A lone glutamate sits among the hydrophobic and basic side chains of this site on holo-[acyl-carrier-protein] synthase from Listeria monocytogenes serotype 4a. Every structure and outcome described here is a computed view of the interface, and none comes from a laboratory measurement.

Target sequence: MIKGIGLDMIDLERVKQVVEKNPRFIERVLTEKEIKQFEKYEGNRKIEFLAGRFAAKEAYAKANGTGFGKHLSFTDVEILQVEDGRPHVTLPANAGENVFVSITHTARSAAAQVIIEI

Starting minibinder, 76 residues: QNLFLFSKEELEEAKDFLQVYGLNDDGGFDREILRRVVDQVLPRYPEEEKKELFDSLSSKPFTDETFDEVAEEFLQ

Folding the sequences together gives this model.
């Protein structure tokens, strides 16, 4: 049974501009484990990774039905790339829920979809 | 209007998130995004004071300049 579906898309240039102005934005969005993956990329690939995770976490919050705010922050959601290259939601780990994520980008945008199955 | 106790760090955090989300077609910020960012940055502030900040921010079209003016009214 599907609990919810979320979709989000963001502009890569806006993410790039924020990171250039304030690099601490990275740790406000990414967990420590995600930062380790982020740091393996260079140049525009860092921005694509960060924007993709931002969009995916927004999509998660929409699918969850709560949005981000006082009870869910960006770092409460963790999405790690596993051996086959696919992203997986590793946090939150709620019993009885299966969470699926897909992330893509164009030259201008990152987009993600999340489905939460119960 | 009551002053909120934004730190400079919290104000910068709020502006960074709002910049990523972007402006509406009419040059203002989306009200739901404003509420969400305020709740995210100030999770422990009294709800009545957050409501006053939200109402003040959402009552007019925002530019970066008008956001700074409104935010300075609430900066300590």
């Amino acid at each position: 049974m599907i609990k919810g579906i979320g979709l989000d898309m963001i502009d890569l240039e806006r993410v790039k501009q924020v990171v250039e102005k304030n690099p601490r934005f990275i740790e406000r969005v990414l967990t420590e484990k995600e930062i380790k993956q982020f740091e393996k990329y260079e140049g525009n690939r860092k921005i694509e990774f960060l924007a993709g995770r931002f969009a995916a976490k927004e999509a998660y919050a929409k699918a969850n039905g709560t949005g981000f705010g006082k009870h869910l922050s960006f770092t409460d959601v963790e999405i790690l790339q596993v051996e086959d290259g696919r992203p997986h939601v590793t946090l939150p780990a709620n019993a009885g829920e299966n969470v699926f994520v897909s992330i893509t980008h164009t030259a201008r945008s990152a987009a993600a979809q999340v489905i939460i199955e119960i | 209007q009551n002053l909120f106790l934004f730190s400079k760090e919290e104000l910068e955090e709020a502006k960074d998130f709002l910049q990523v989300y972007g402006l509406n077609d009419d040059g203002g910020f989306d009200r739901e995004i404003l509420r969400r960012v305020v709740d995210q940055v100030l999770p422990r502030y009294p709800e009545e004071e957050k409501k006053e900040l939200f109402d003040s921010l959402s009552s007019k079209p925002f530019t970066d300049e008008t956001f700074d003016e409104v935010a300075e009214e609430f900066l300590q």

The binder's first helix lays F17, V20 and Y21 against a hydrophobic patch around target F25 and F54, and Y21 hydrogen bonds to that glutamate, E58. Along the same helix, E9, E13 and D16 face target R24, R28 and K21. The second helix contributes R36 and Q40. Each round edits the best design so far, and its edits carry forward only if the variant ranks higher.

Round 1 makes Q19N and Y21P in the first helix, and the variant ranks far worse than the start. Binder Q19 had hydrogen bonded to target K21, while Y21 had engaged target R14, F54 and E58. No reliable pose remains, plausibly because proline both removes the aromatic ring and disturbs the helical backbone.

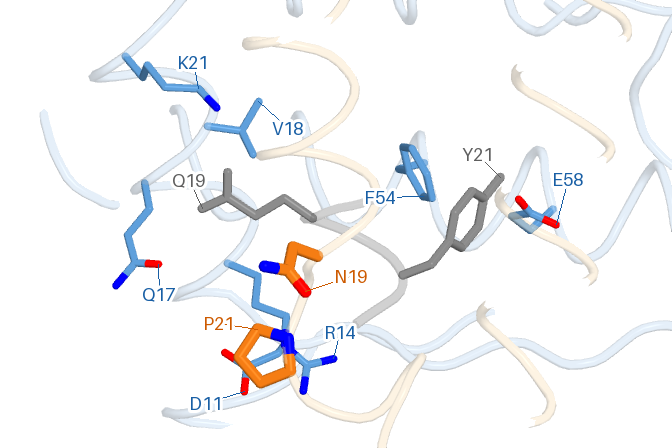
Y21P and Q19N are overlaid on the earlier pose near target R14, K21, F54 and E58, with old side chains gray, new ones orange and target residues blue. These views use one predicted model apiece and draw its polar contacts as dashes; the discussion ignores those that don't recur across predictions.

Round 2 tries D16L and Q19E, and predicted affinity is lower. Binder D16 had made a salt bridge to target K21 and a hydrogen bond to target N22, neither of which a leucine side chain can supply. The new placement is uncertain, and Q19E, also beside target K21, may share the cost.

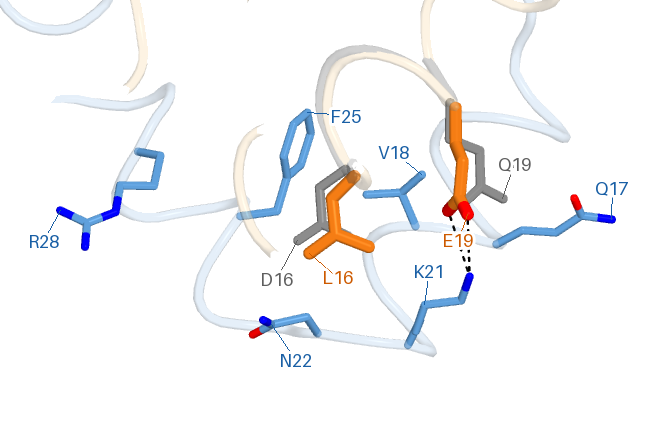
D16L and Q19E are shown with target V18, K21, N22 and F25.

Round 3 pairs Q40M with K50R, and the design ranks better. In the second helix, Q40 had touched only target F74, whereas methionine also lies against F68, G69 and S73, and binder D39 now meets target G69. In the third helix, R50 comes near the like charge of target K70. The broader packing seems the likelier benefit, though neither edit is tested alone. Both carry forward.

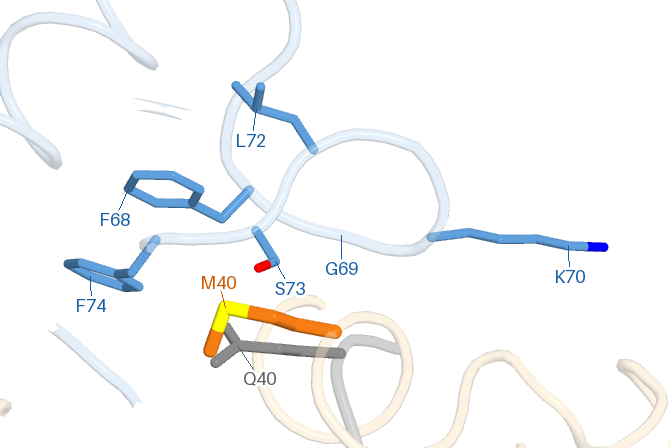
Q40M is shown beside target F68, G69, S73 and F74.

In round 4, E9Y and E13W have a strongly negative predicted effect. In the best design so far, E9 forms salt bridges with target R24 and R28, and E13 with R28. With aromatics there, the binder has no dependable pose, suggesting that these arginines favor acidic partners over bulk.

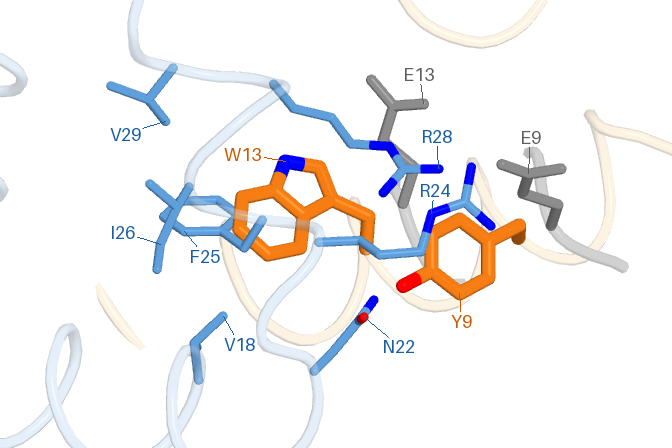
E9Y and E13W are overlaid on the earlier pose near target R24, F25 and R28.

Round 5 combines D16L, V20L and G22Q, and the variant ranks lower. L20 keeps the valine's contacts and adds target I10 and R14, while loop residue Q22 hydrogen bonds to R14. L16 still touches target K21 and N22 but loses the polar bonds to them, along with its contact to target F25. Those losses may outweigh the gains.

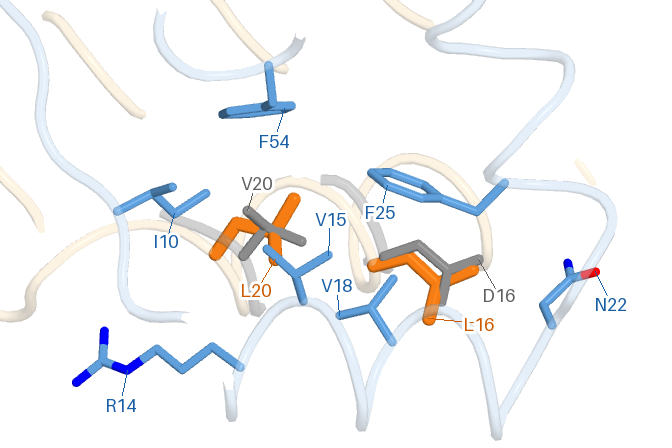
V20L and D16L are shown among target I10, R14, V18, N22 and F25.

Round 6 makes R36K alone, and predicted affinity is higher. In the best design so far, this second-helix arginine only grazes target E58 and F68, although it engaged both at the start. Lysine forms the salt bridge to E58 and rests against F68, so its smaller charged group appears to fit better. The edit is kept.

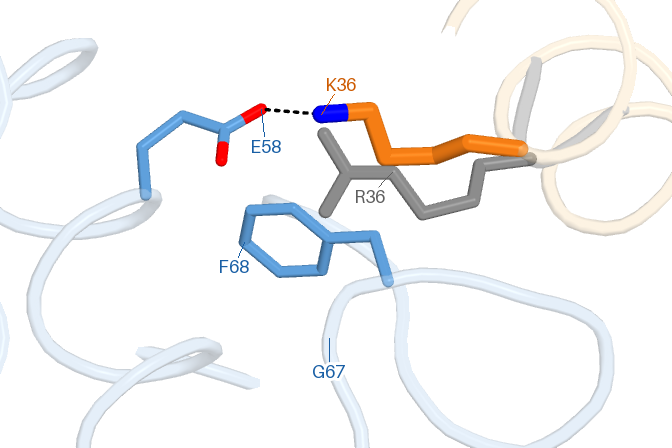
R36K is shown with target E58, G67 and F68.

With E13D and P43A, round 7 ranks higher. Binder E13 had by now only leaned on target R28, whereas the shorter aspartate forms salt bridges with both R24 and R28. Binder E9 also settles against R24. In the loop, A43 touches target K70 as proline did. Better charge pairing is a plausible but unisolated cause, and both edits stay.

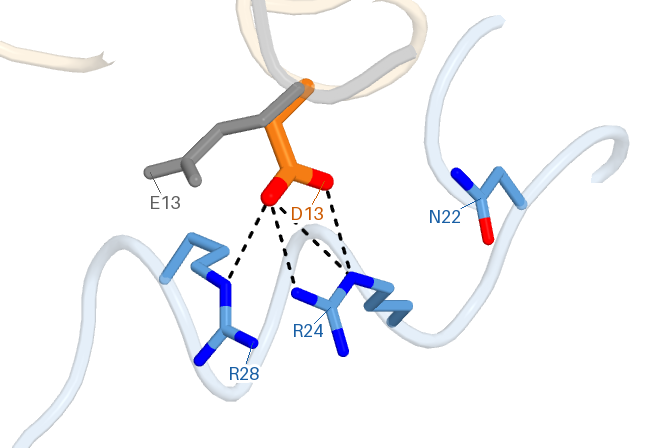
E13D is shown with target N22, R24 and R28.

Round 8 introduces E9Y, D13Q and V20Y, and the result is expected to be a much weaker binder. No pose can be trusted. Glutamine lacks the charge that D13 offered target R24 and R28, position 9 loses its acid too, and tyrosine may be too large for the valine's place among target V15, V18, F25 and F54.

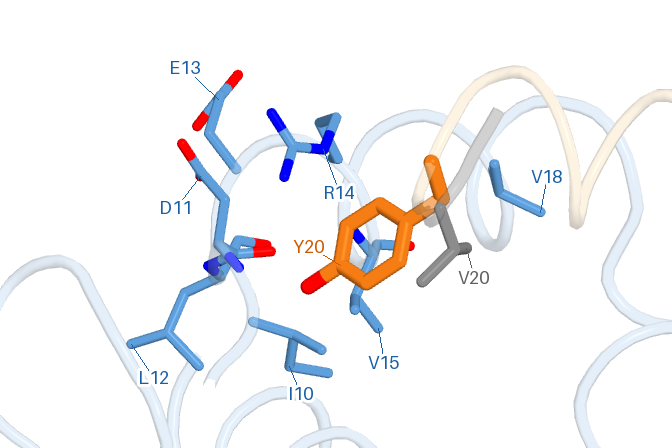
V20Y is overlaid on the earlier pose near target I10, R14, V15 and V18.

Round 9 tests F17V with K36T and ranks worse. Binder F17 had nestled among target F25, R28, V29, F54 and F74, a surface that valine hardly reaches. T36 keeps contact with target F68 but loses the salt bridge to E58. Either shortening could account for the decline.

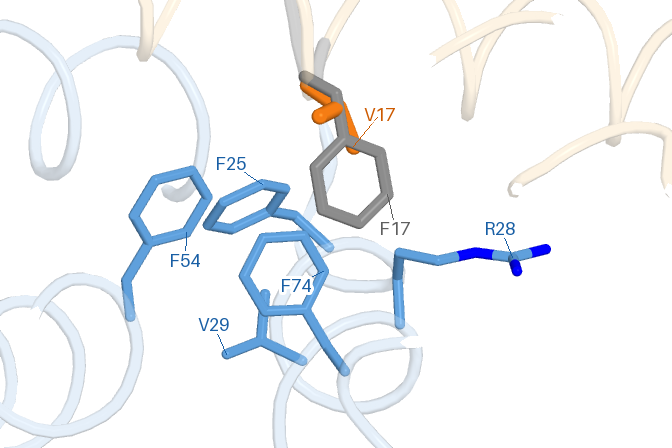
F17V is shown among target F25, R28, V29, F54 and F74.

In round 10, the single edit D39L leaves predicted affinity far lower. The second-helix aspartate had rested on target G69, and leucine finds no lasting partner. A small or acidic residue may suit the neighborhood of target K70, but the lost contact hardly explains so large a drop.

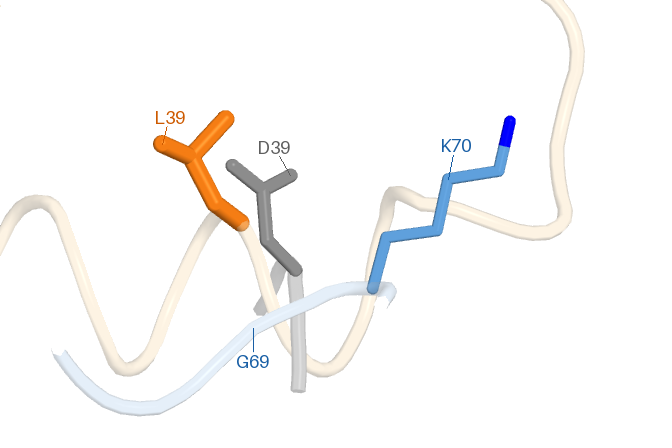
D39L is shown beside target G69 and K70.

Round 11 brings D13R, Y21N and G22Q, and the variant ranks far lower. Its placement is unresolved. Arginine puts a positive charge where D13 paired with target R24 and R28, and asparagine probably cannot span the tyrosine's reach to target F54 and E58. Binder G22 had only brushed target R14, and its share is unknown.

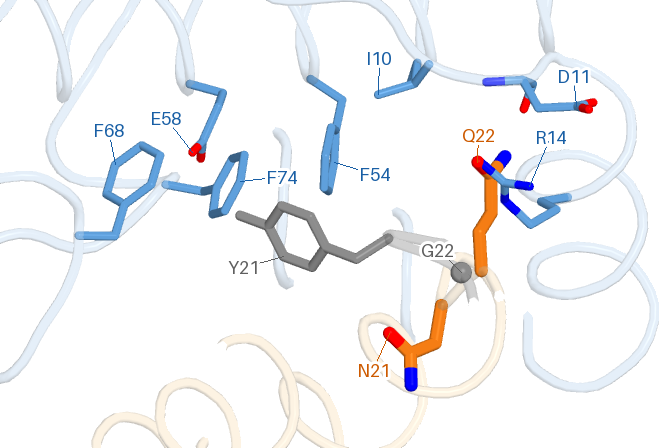
Y21N and G22Q are overlaid on the earlier pose near target R14, F54 and E58.

Round 12 makes L23P, F29M and K51D, and the predicted effect is positive. None of the old residues held a steady target contact. Loop residue P23 now grazes target R14, while M29 in the loop and D51 in the third helix remain unengaged. Binder Y21 regains a backbone hydrogen bond to target R14, and K36 loses contact with target F68. Proline may steady the loop, but the contacts leave the cause open. All three edits carry forward.

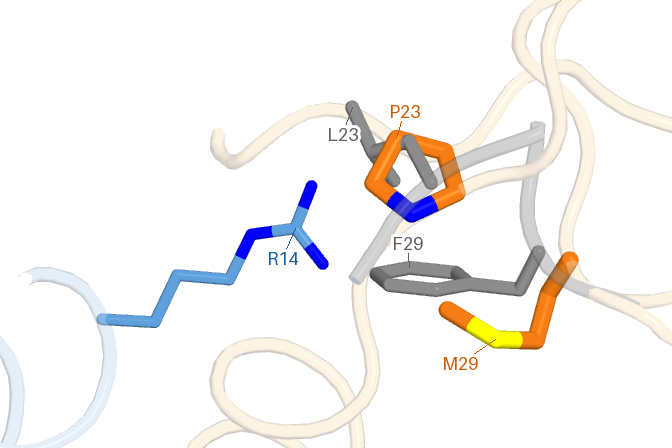
L23P and F29M are shown with target R14.

Round 13 tries V41Q, and the ranking is essentially unchanged. This second-helix position trades a glancing contact with target R28 for one with S73, so it seems peripheral. Valine stays.

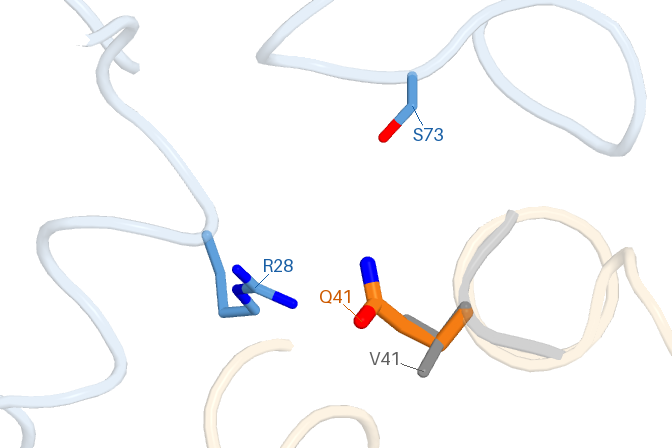
V41Q is shown with target R28 and S73.

Round 14 combines E9D, D13E and Q19N, and predicted affinity holds about level. The salt bridges to target R24 disappear and E13 merely touches target R28, but binder D9 and D16 now pair with R28. N19 loses the hydrogen bond to target K21. The acids appear to compensate for one another, and the tolerance of Q19N points toward Y21P as the main problem in round 1. These edits are not kept.

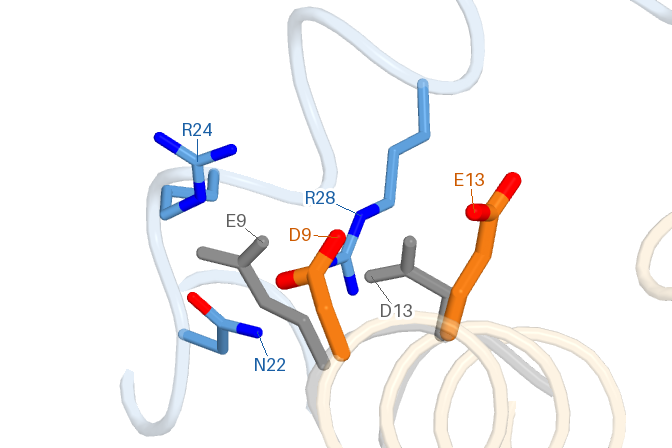
D13E and E9D are shown with target N22, R24 and R28.

In round 15, Y21D and M40G rank far worse. D21 still touches target F54, but it sets a negative charge beside target E58, where tyrosine made a hydrogen bond. G40 gives up nearly all the methionine's contact with target F68, G69, S73 and F74. Repulsion and lost packing probably both contribute.

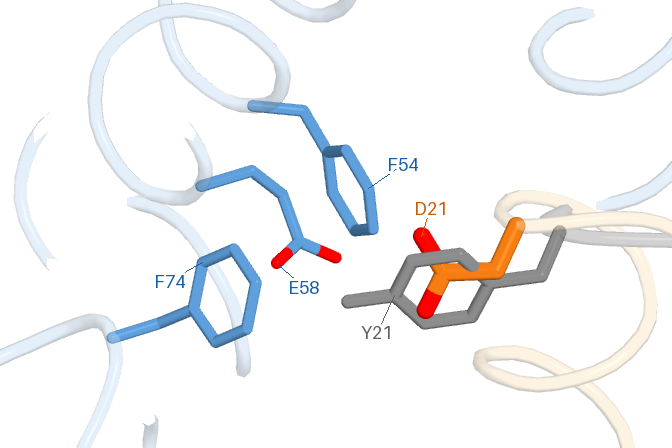
Y21D is shown with target F54, E58 and F74.

Round 16 pairs D16Y with Y21A, and predicted affinity falls steeply. Y16 lies against target K21 and N22 without the aspartate's polar bonds. A21 touches target F54 but cannot hydrogen bond to E58, and binder K36 loses its salt bridge there too. Simple contact seems a poor substitute for these polar pairings.

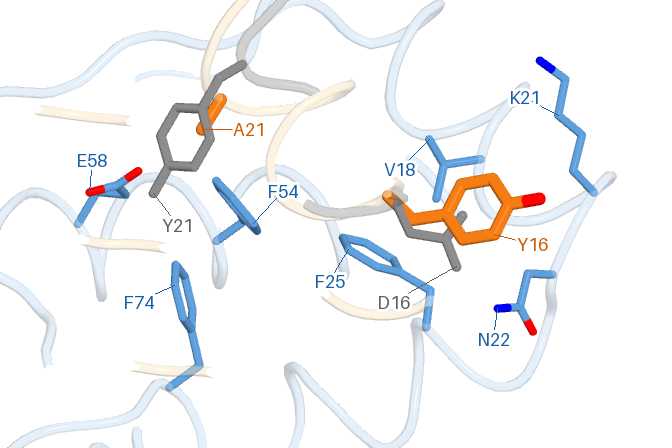
D16Y and Y21A are shown with target K21, N22, F54 and E58.

Round 17 applies D13E, F17W and V20E, giving what is expected to be a far weaker binder. No credible pose emerges. Glutamate would bury a charge where V20 met target V15, V18, F25 and F54, and tryptophan may overfill the space of F17. D13E, tolerated in round 14, is the less likely cause.

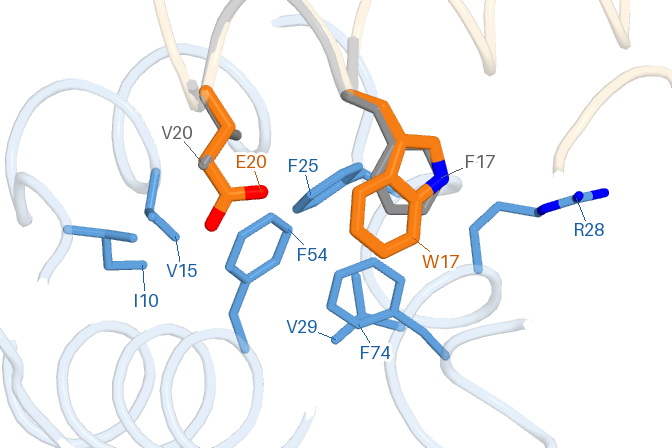
F17W and V20E are overlaid on the earlier pose near target V15, F25, F54 and F74.

Round 18 makes E9R, K36R and D39P, with a strongly negative predicted effect. R9 replaces a salt bridge to target R24 with a like charge. R36 still pairs with target E58 but approaches the positive K62. P39 scarcely reaches target G69 and may distort the second helix, since binder M40 loses target G69 and S73.

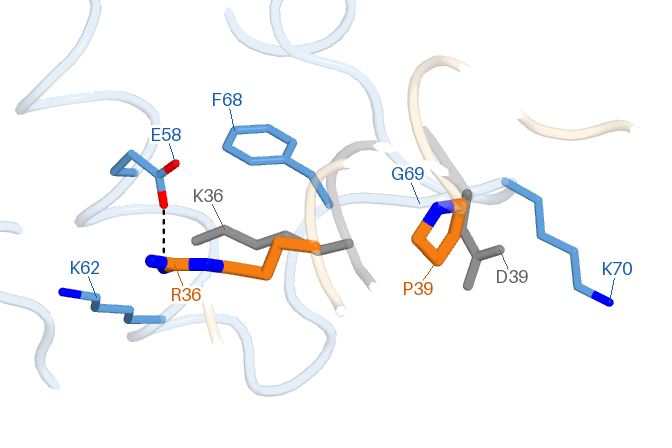
K36R and D39P are shown with target E58, K62, F68 and G69.

The best design overall comes from round 12 and carries E13D, L23P, F29M, R36K, Q40M, P43A, K50R and K51D. It ranks far better than the start, and its interface is predicted with confidence.

Final sequence: QNLFLFSKEELEDAKDFLQVYGPNDDGGMDREILRKVVDMVLARYPEEERDELFDSLSSKPFTDETFDEVAEEFLQ

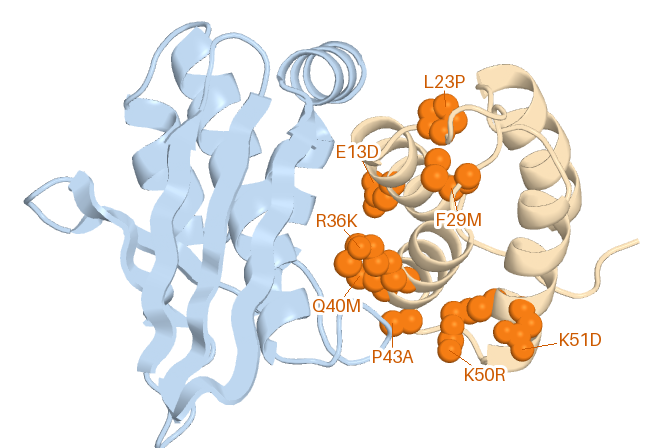
The final complex is shown with the target pale blue, the binder pale orange and side chains that differ from the start as orange spheres.

Against this target, the predictions favor a closely fitted hydrophobic center bordered by complementary charges. On the binder's first helix, that means phenylalanine at 17 and a compact valine at 20 against target F25 and F54, with tyrosine at 21 reaching both F54 and E58. Acids at binder positions 9, 13 and 16 suit target R24, R28 and K21, with some latitude in length at 9 and 13. On the second helix, the predictions favor lysine at 36 for target E58, aspartate at 39 beside target G69, and a flexible, nonpolar methionine at 40 along the target loop from F68 to F74.

They disfavor designs that replace those acids with hydrophobic or basic residues, resize F17, add bulk or charge at 20, strip the ring from 21, or put proline in the contacting helices. Most of these warnings come from combined edits, so they are less certain for any one position than the preferences for lysine over arginine at 36 and aspartate over leucine at 39, each of which is tested alone.